# A nanobody against an exposed strand of UPF0125 protein H0V78_13370

The binder covers an exposed β-strand on UPF0125 protein H0V78_13370, from a Burkholderiales bacterium, along with parts of a neighbouring strand, a loop and nearby helical surface. Every structure described here is a computed model, and every binding outcome is a prediction drawn from such models, not a measurement.

Target: MRRPNEALITVEIVYATVDAQTLIAMQVEARTTAAQAIAQCGILRQHPEIAKADIGIFGRPVRSDTVLRDHDRIEIYRPLINDPKHQRQSRARSSLKR

Starting nanobody: QVQLVESGGGSVQAGGSLRLSCAASGSISSFSVLAWFRQAPGKGREGVAVIFGRTYYADAVKGRFTISQDNAKNTLYLQMNSLKPEDTAMYYCAAAANVRQIIYERLEEKIDYWGQGTQVTVSS

The two are predicted to dock like this:
């Protein structure tokens, strides 16, 4: 383990629902992966559905074991709700009138 | 115990500039979070700019305000350009130590030390 300031990078995590956005900034060690940052920030305690969510960095899907760079922003995509009624309520294209 | 004292507030016409200063009684380099907040009359206090490894700005002030620190002078600054009447508020210097992460929407919860505030009034 090196001195924290020499090895630290600053990354962001964003998770948006229909009603709210959670935007977290955190300092992590170099070579921290996206999965490790998500676990360290505590967002899983309030949003356990994120454990299975797809993630992106700057609009590109990435694997959870992706090593982060300084200034990366991890974008956590809202997982699909596995409830038949909710699946049919996605925008009017599927079945729900507007 | 750390004391923060703001200065540089005042009245200015829309389009004008002001530079706020915040003098700290302790070493400013020891804080992991340095921030400016503002509170307009009848509104909640909101974060304006923060230094946490890098800088972050509220959308309403991006491109117009710049937060900076001078560790030798133990001072935090807020340069405010292109001021608008909606920038009228009491501005507060804020600091926290030993913070490893922040949630921008809940930044206020992480703050250990507050200044008493300096009034900024922007007239049209």
């Amino acid at each position: 383990m090196r001195r924290p300031n020499e090895a630290l990078i600053t990354v962001e995590i964003v998770y948006a629902t229909v009603d709210a956005q959670t935007l977290i900034a955190m300092q992590v060690e170099a070579r921290t992966t996206a999965a490790q940052a998500i676990a360290q920030c505590g967002i899983l305690r309030q949003h356990p559905e994120i454990a299975k969510a797809d993630i992106g960095i700057f609009g590109r899907p990435v694997r959870s074991d992706t090593v982060l760079r300084d200034h990366d922003r991890i974008e956590i995509y809202r997982p699909l709700i596995n409830d038949p009624k909710h699946q049919r309520q996605s925008r009017a294209r599927s079945s729900l009138k507007r | 115990q750390v004391q923060l004292v703001e200065s540089g507030g005042g009245s200015v016409q829309a389009g004008g500039s002001l530079r706020l200063s915040c003098a700290a009684s302790g070493s400013i380099s020891s804080f992991s979070v340095l921030a400016w907040f503002r509170q307009a009359p009848g509104k909640g206090r909101e974060g304006v700019a923060v230094i946490f490894g890098r800088t972050y700005y509220a959308d309403a002030v991006k491109g117009r305000f710049t937060i900076s620190q001078d560790n030798a002078k133990n001072t935090l600054y807020l340069q405010m350009n292109s001021l608008k009447p909606e920038d009228t508020a009491m501005y507060y210097c804020a600091a926290a130590a030993n913070v490893r992460q922040i949630i921008y929407e809940r930044l206020e919860e992480k703050i250990d030390y507050w200044g008493q505030g300096t009034q900024v009034t922007v007239s049209s």

Numbering runs sequentially along each chain, without an antibody scheme. In the binder's CDR3 loop, R100, I102 and Y104 form backbone hydrogen bonds with target Q27, A25 and L23, respectively, while CDR2 lies alongside. Each design is made from, and compared with, the best so far, called the incumbent.

## The middle of the strand and its surroundings

The first design, I102N, changes the binder isoleucine that rests on target A25. The mutation is predicted to weaken binding greatly. No reliable pose emerges, probably because a polar amide is a poor partner for alanine's methyl group.

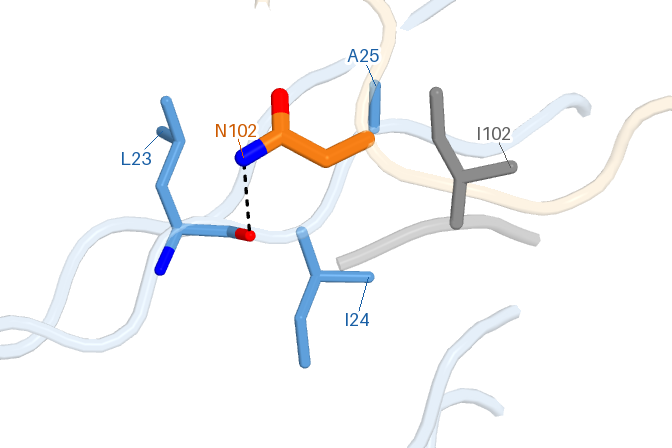
I102N beside target L23, I24 and A25, with the old side chain gray, the new one orange and target residues blue. In every panel, a dashed line is a polar contact in that particular model; a bond that most other predictions lack is treated as absent in the text.

R106Q replaces a CDR3 arginine that grazes target Q46. The prediction places it about level with the incumbent, which stays. The glutamine finds no lasting contact, suggesting that the arginine contributes little here.

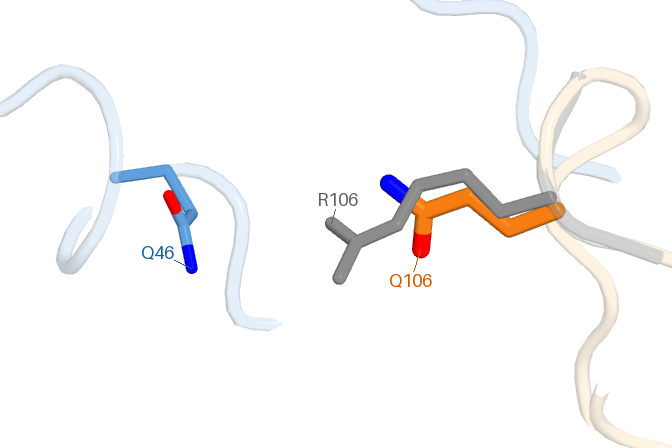
R106Q near target Q46.

Binder F52, in CDR2, lies across target A25, M26 and Q27. When you put in F52N, predicted affinity falls sharply. The binder cannot be placed with confidence, and the likely loss is the ring's broad nonpolar face.

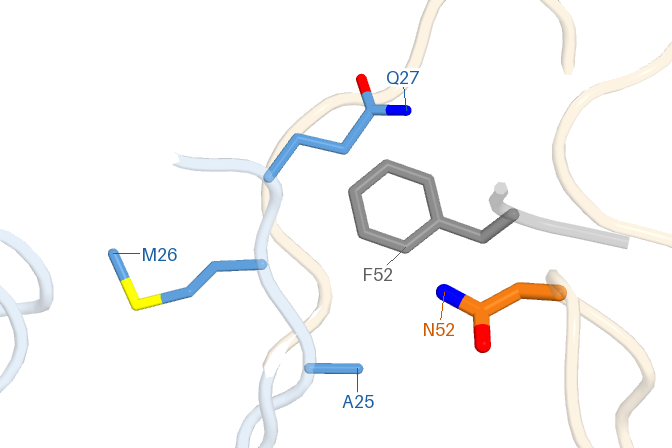
F52N with target A25, M26 and Q27.

I102A trims the side chain over target A25 to a methyl. Modelled binding is far down on the incumbent, with no dependable pose. Alanine can still make backbone hydrogen bonds, so isoleucine's bulk appears to matter too.

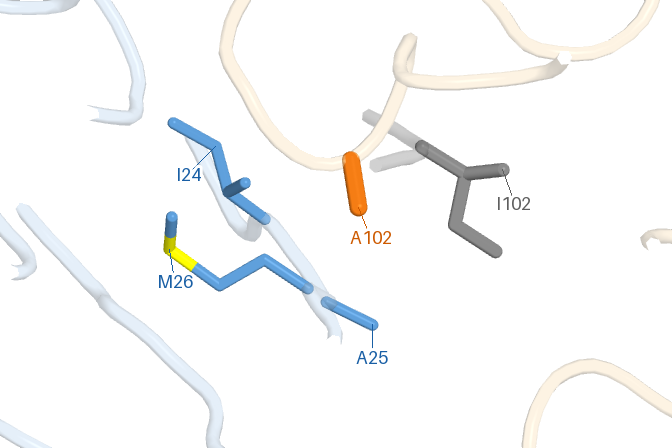
I102A laid onto the earlier pose, with target I24, A25 and M26.

R54E reverses the charge of a CDR2 residue that touches target T10 and hydrogen-bonds to H71. The computed effect on binding is roughly neutral, and R54 stays. Glutamate keeps those contacts despite sitting near the like-charged target D70, so charge seems secondary here.

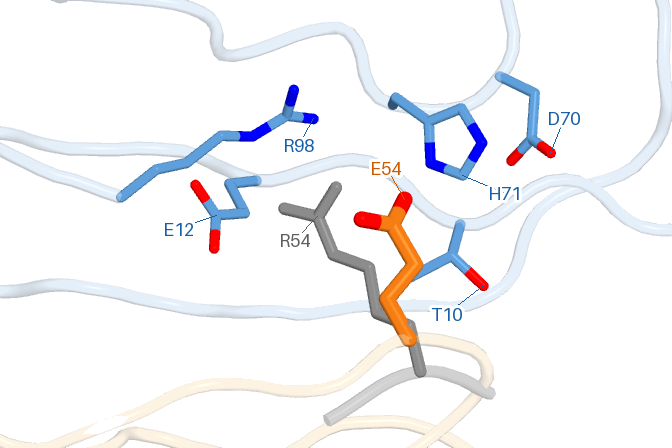
R54E among target T10, E12, D70 and H71.

F52T swaps the ring covering target A25 to Q27 for a small, branched side chain. The model expects binding to fall steeply and offers no trustworthy pose. Like asparagine, threonine is probably too small and polar for this patch.

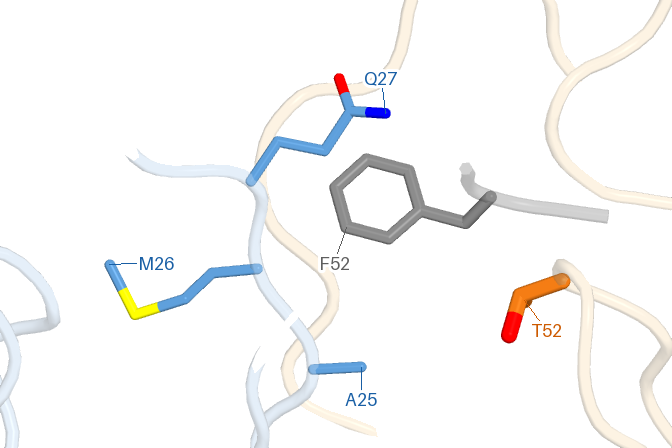
F52T with target A25, M26 and Q27.

F52K/I102F/I103R changes two binder residues that meet target A25, plus I103, which skims T22, L23 and I24. The combination is predicted to weaken binding severely. The pose is uncertain and blame cannot be apportioned, though added charge and bulk could each disturb this largely nonpolar surface.

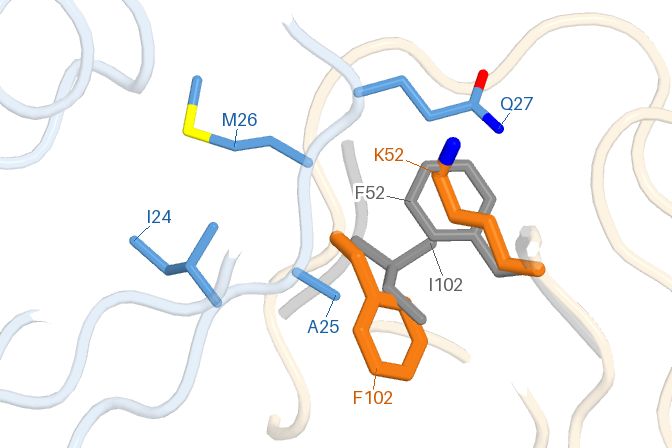
F52K and I102F laid onto the earlier pose, with target I24 to Q27.

## CDR3 around target L23

E105Q removes the charge from a binder residue that hydrogen-bonds to the backbone of target L23. The prediction ranks it above the incumbent, and it is carried forward. Glutamine keeps that bond, although binder Y104 loses its hydrogen bond to target E12. The contacts do not explain the gain; a neutral amide may simply be easier to shield from water.

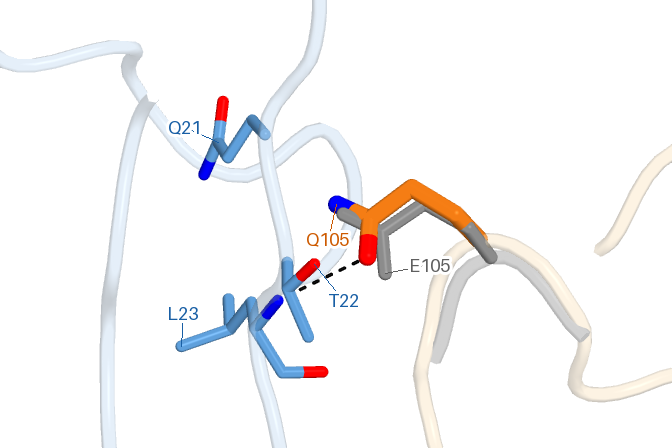
E105Q beside target Q21, T22 and L23.

Binder L107 has no persistent contact with the target. With L107M, predicted affinity holds, so leucine remains. Methionine is equally unengaged, and binder R54 takes over from Y56 against target E12 to no apparent benefit.

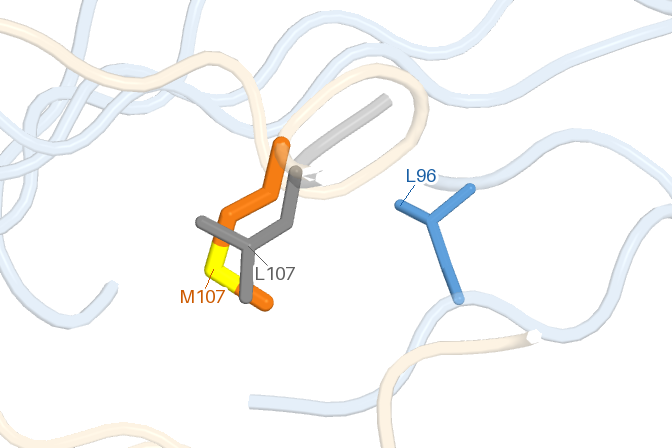
L107M with target L96.

Y104E replaces the tyrosine that pairs with the backbone of target L23 and leans on L23 and A25. Modelled binding is down against the incumbent. Glutamate only brushes target L23 and L96, and binder Q105 loses its bond to L23. The ring plausibly holds this part of the loop against the strand.

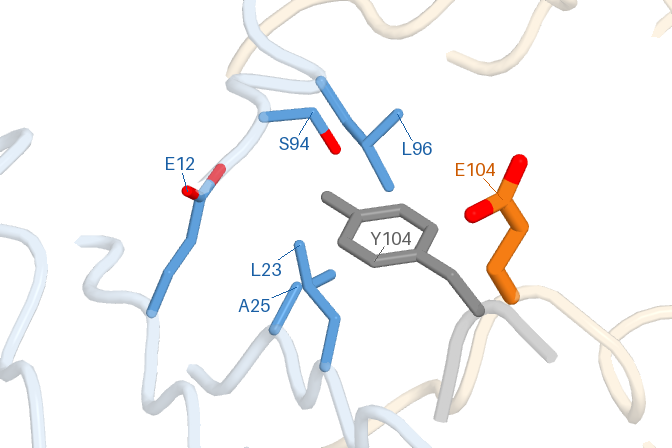
Y104E among target E12, L23, A25 and L96.

I103F enlarges the binder residue that skims target T22, L23 and I24. Its computed effect on binding is strongly negative. Yet the ring settles against T22 and I24, so the contacts alone do not explain the loss. Accommodating it may strain the loop.

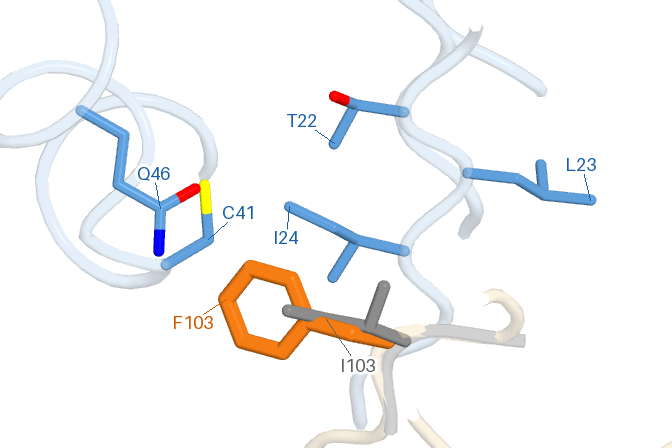
I103F with target T22, L23, I24, C41 and Q46.

I103T makes that same lightly engaged residue smaller and more polar. The model expects binding to rise, and this design becomes the incumbent. Threonine fits against target I24. Taken with the phenylalanine result, this suggests a site that prefers a compact side chain.

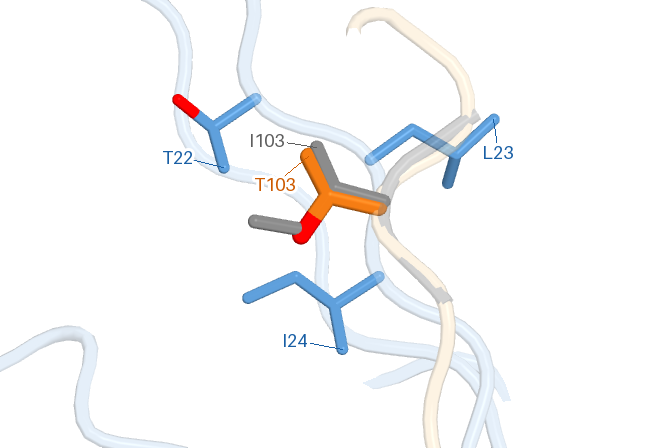
I103T beside target T22, L23 and I24.

## The face shared by CDR2 and CDR3

F52Y adds a hydroxyl to the binder ring over target A25, M26 and Q27. It is predicted to weaken binding. Tyrosine retains those contacts and also reaches target T10, so the cost may lie in burying a hydroxyl without a partner. The loss is milder than with asparagine or threonine, consistent with the ring being useful.

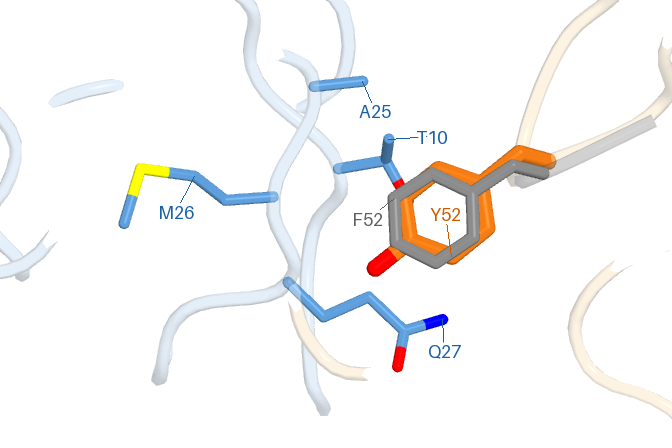
F52Y with target T10, A25, M26 and Q27.

G53K/Y104F/D112E alters a CDR2 glycine that grazes target T10 and H71, the tyrosine on L23 and A25, and a CDR3 aspartate with no stable contact. The prediction puts it above the incumbent, and all three mutations are kept.

K53 now lies against target T10 and Q27, F104 keeps its backbone bond and packing with L23 but leaves A25, and E112 stays unengaged. Binder Y56 gains packing on target E12 and A25 and a hydrogen bond to E12, while F52 releases Q27. Better seating of CDR2 may be responsible, but no single mutation can be credited.

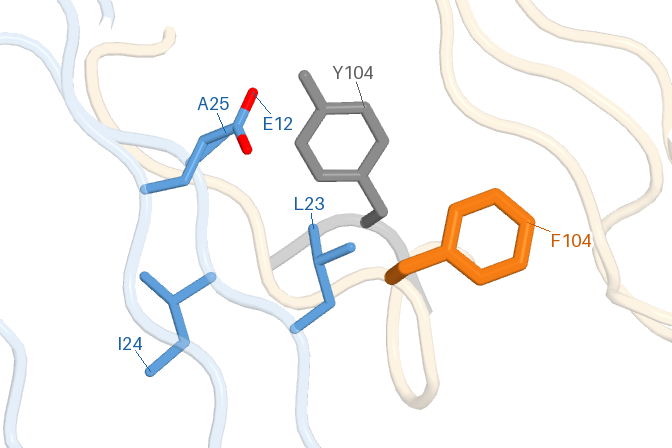
Y104F with target E12, L23, I24 and A25.

Binder D59, in CDR2, only just reaches target Q21. When you introduce D59N, predicted affinity is about unchanged, and D59 stays. Asparagine gains a hydrogen bond to Q21, which may merely replace one to water.

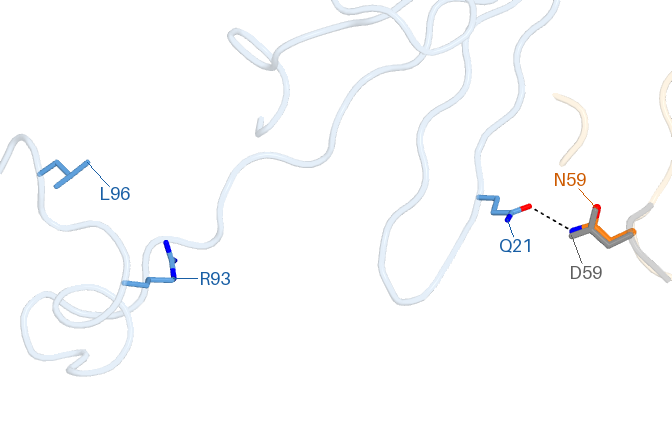
D59N near target Q21, R93 and L96.

D59R/V99S/I102L changes binder residues in glancing contact with target Q21 and Q27, along with the isoleucine on A25. Modelled binding is far below the incumbent's. R59 makes no lasting contact, S99 still grazes Q27, and L102 keeps the backbone bond to A25 but loses the packing. Binder R106 also loses a hydrogen bond to target Q46. A need for isoleucine's shape would fit the earlier results, but this design does not isolate it.

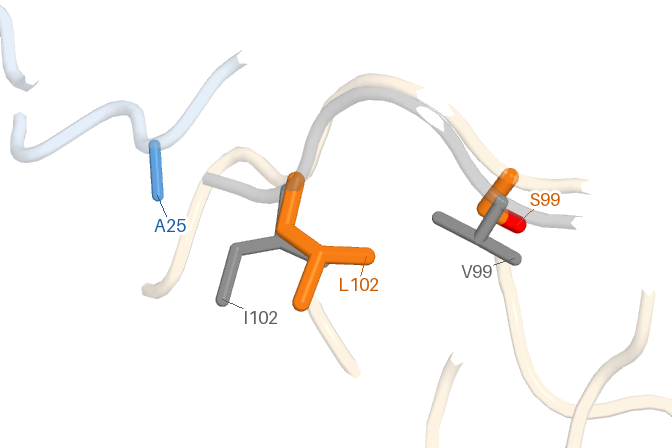
I102L and V99S with target A25.

Y56R replaces the CDR2 tyrosine that hydrogen-bonds to target E12 and covers E12, L23 and A25. The predicted effect is strongly negative, and no convincing pose forms. Arginine could in principle pair with E12, but it probably suits the neighbouring nonpolar residues poorly.

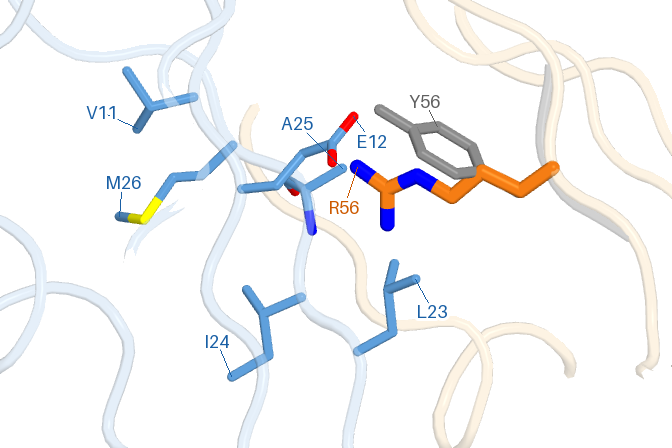
Y56R laid onto the earlier pose, with target residues including E12, L23 and A25.

Y56A removes the same ring and hydroxyl from over target E12, L23 and A25. The model expects binding to drop sharply, again without a reliable pose. Since alanine adds no charge, losing the tyrosine itself seems enough to do the damage.

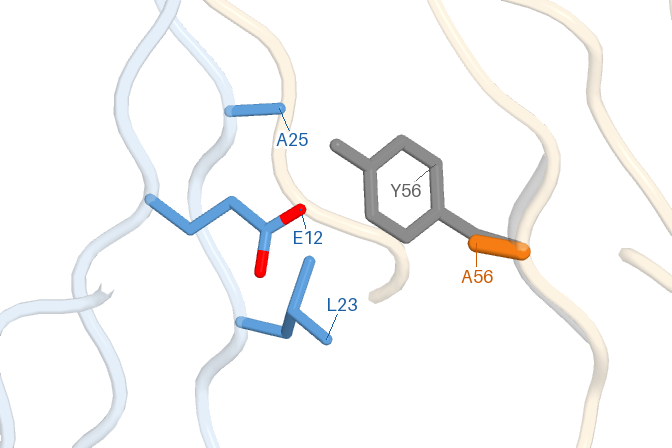
Y56A laid onto the earlier pose, with target E12, L23 and A25.

F104D puts a short acid where the binder's phenylalanine rests on target L23 and pairs with its backbone. It is predicted to weaken binding greatly. The pose becomes uncertain, and as with glutamate, a carboxylate appears unable to stand in for a ring against leucine.

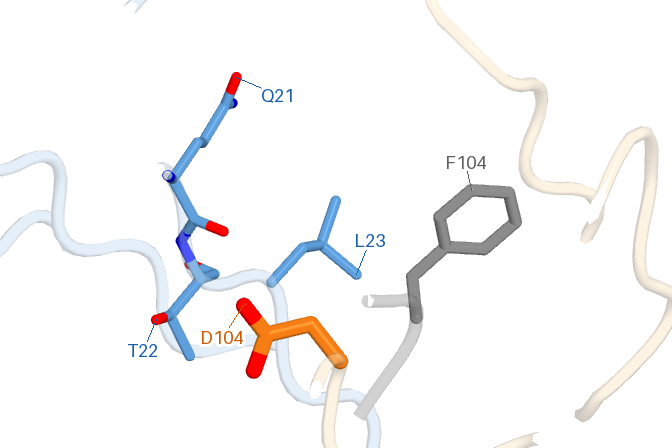
F104D beside target Q21, T22 and L23.

## The interface as a whole

The best design carries G53K/I103T/Y104F/E105Q/D112E. It is predicted to bind far better than the starting nanobody, and its interface is modelled with confidence.

Final nanobody: QVQLVESGGGSVQAGGSLRLSCAASGSISSFSVLAWFRQAPGKGREGVAVIFKRTYYADAVKGRFTISQDNAKNTLYLQMNSLKPEDTAMYYCAAAANVRQITFQRLEEKIEYWGQGTQVTVSS

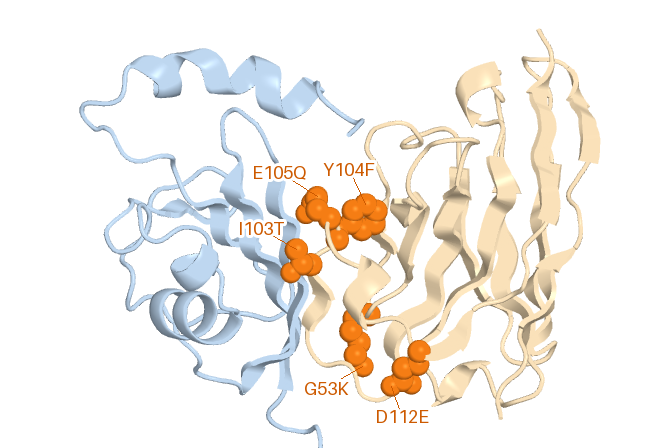
The final complex, with the target pale blue, the binder pale orange and side chains that differ from the start as orange spheres.

The predictions favor a binder whose CDR3 backbone pairs with target L23, A25 and Q27, backed by closely fitting nonpolar side chains. On the binder, that means phenylalanine at 52, isoleucine at 102, an aromatic ring at 104, and a tyrosine at 56 that also hydrogen-bonds to target E12. Binder Q101 contacts target I24, M26 and C41, though no design tests it.

Around this core, they favor compact threonine at binder position 103 and neutral glutamine at 105, while lysine at 53 is supported only in combination. The single mutations at 54, 59, 106 and 107 make little predicted difference. The changes to avoid are shrinking 52, 56 or 102, making those positions more polar, placing an acid at 104, and putting a bulky ring at 103.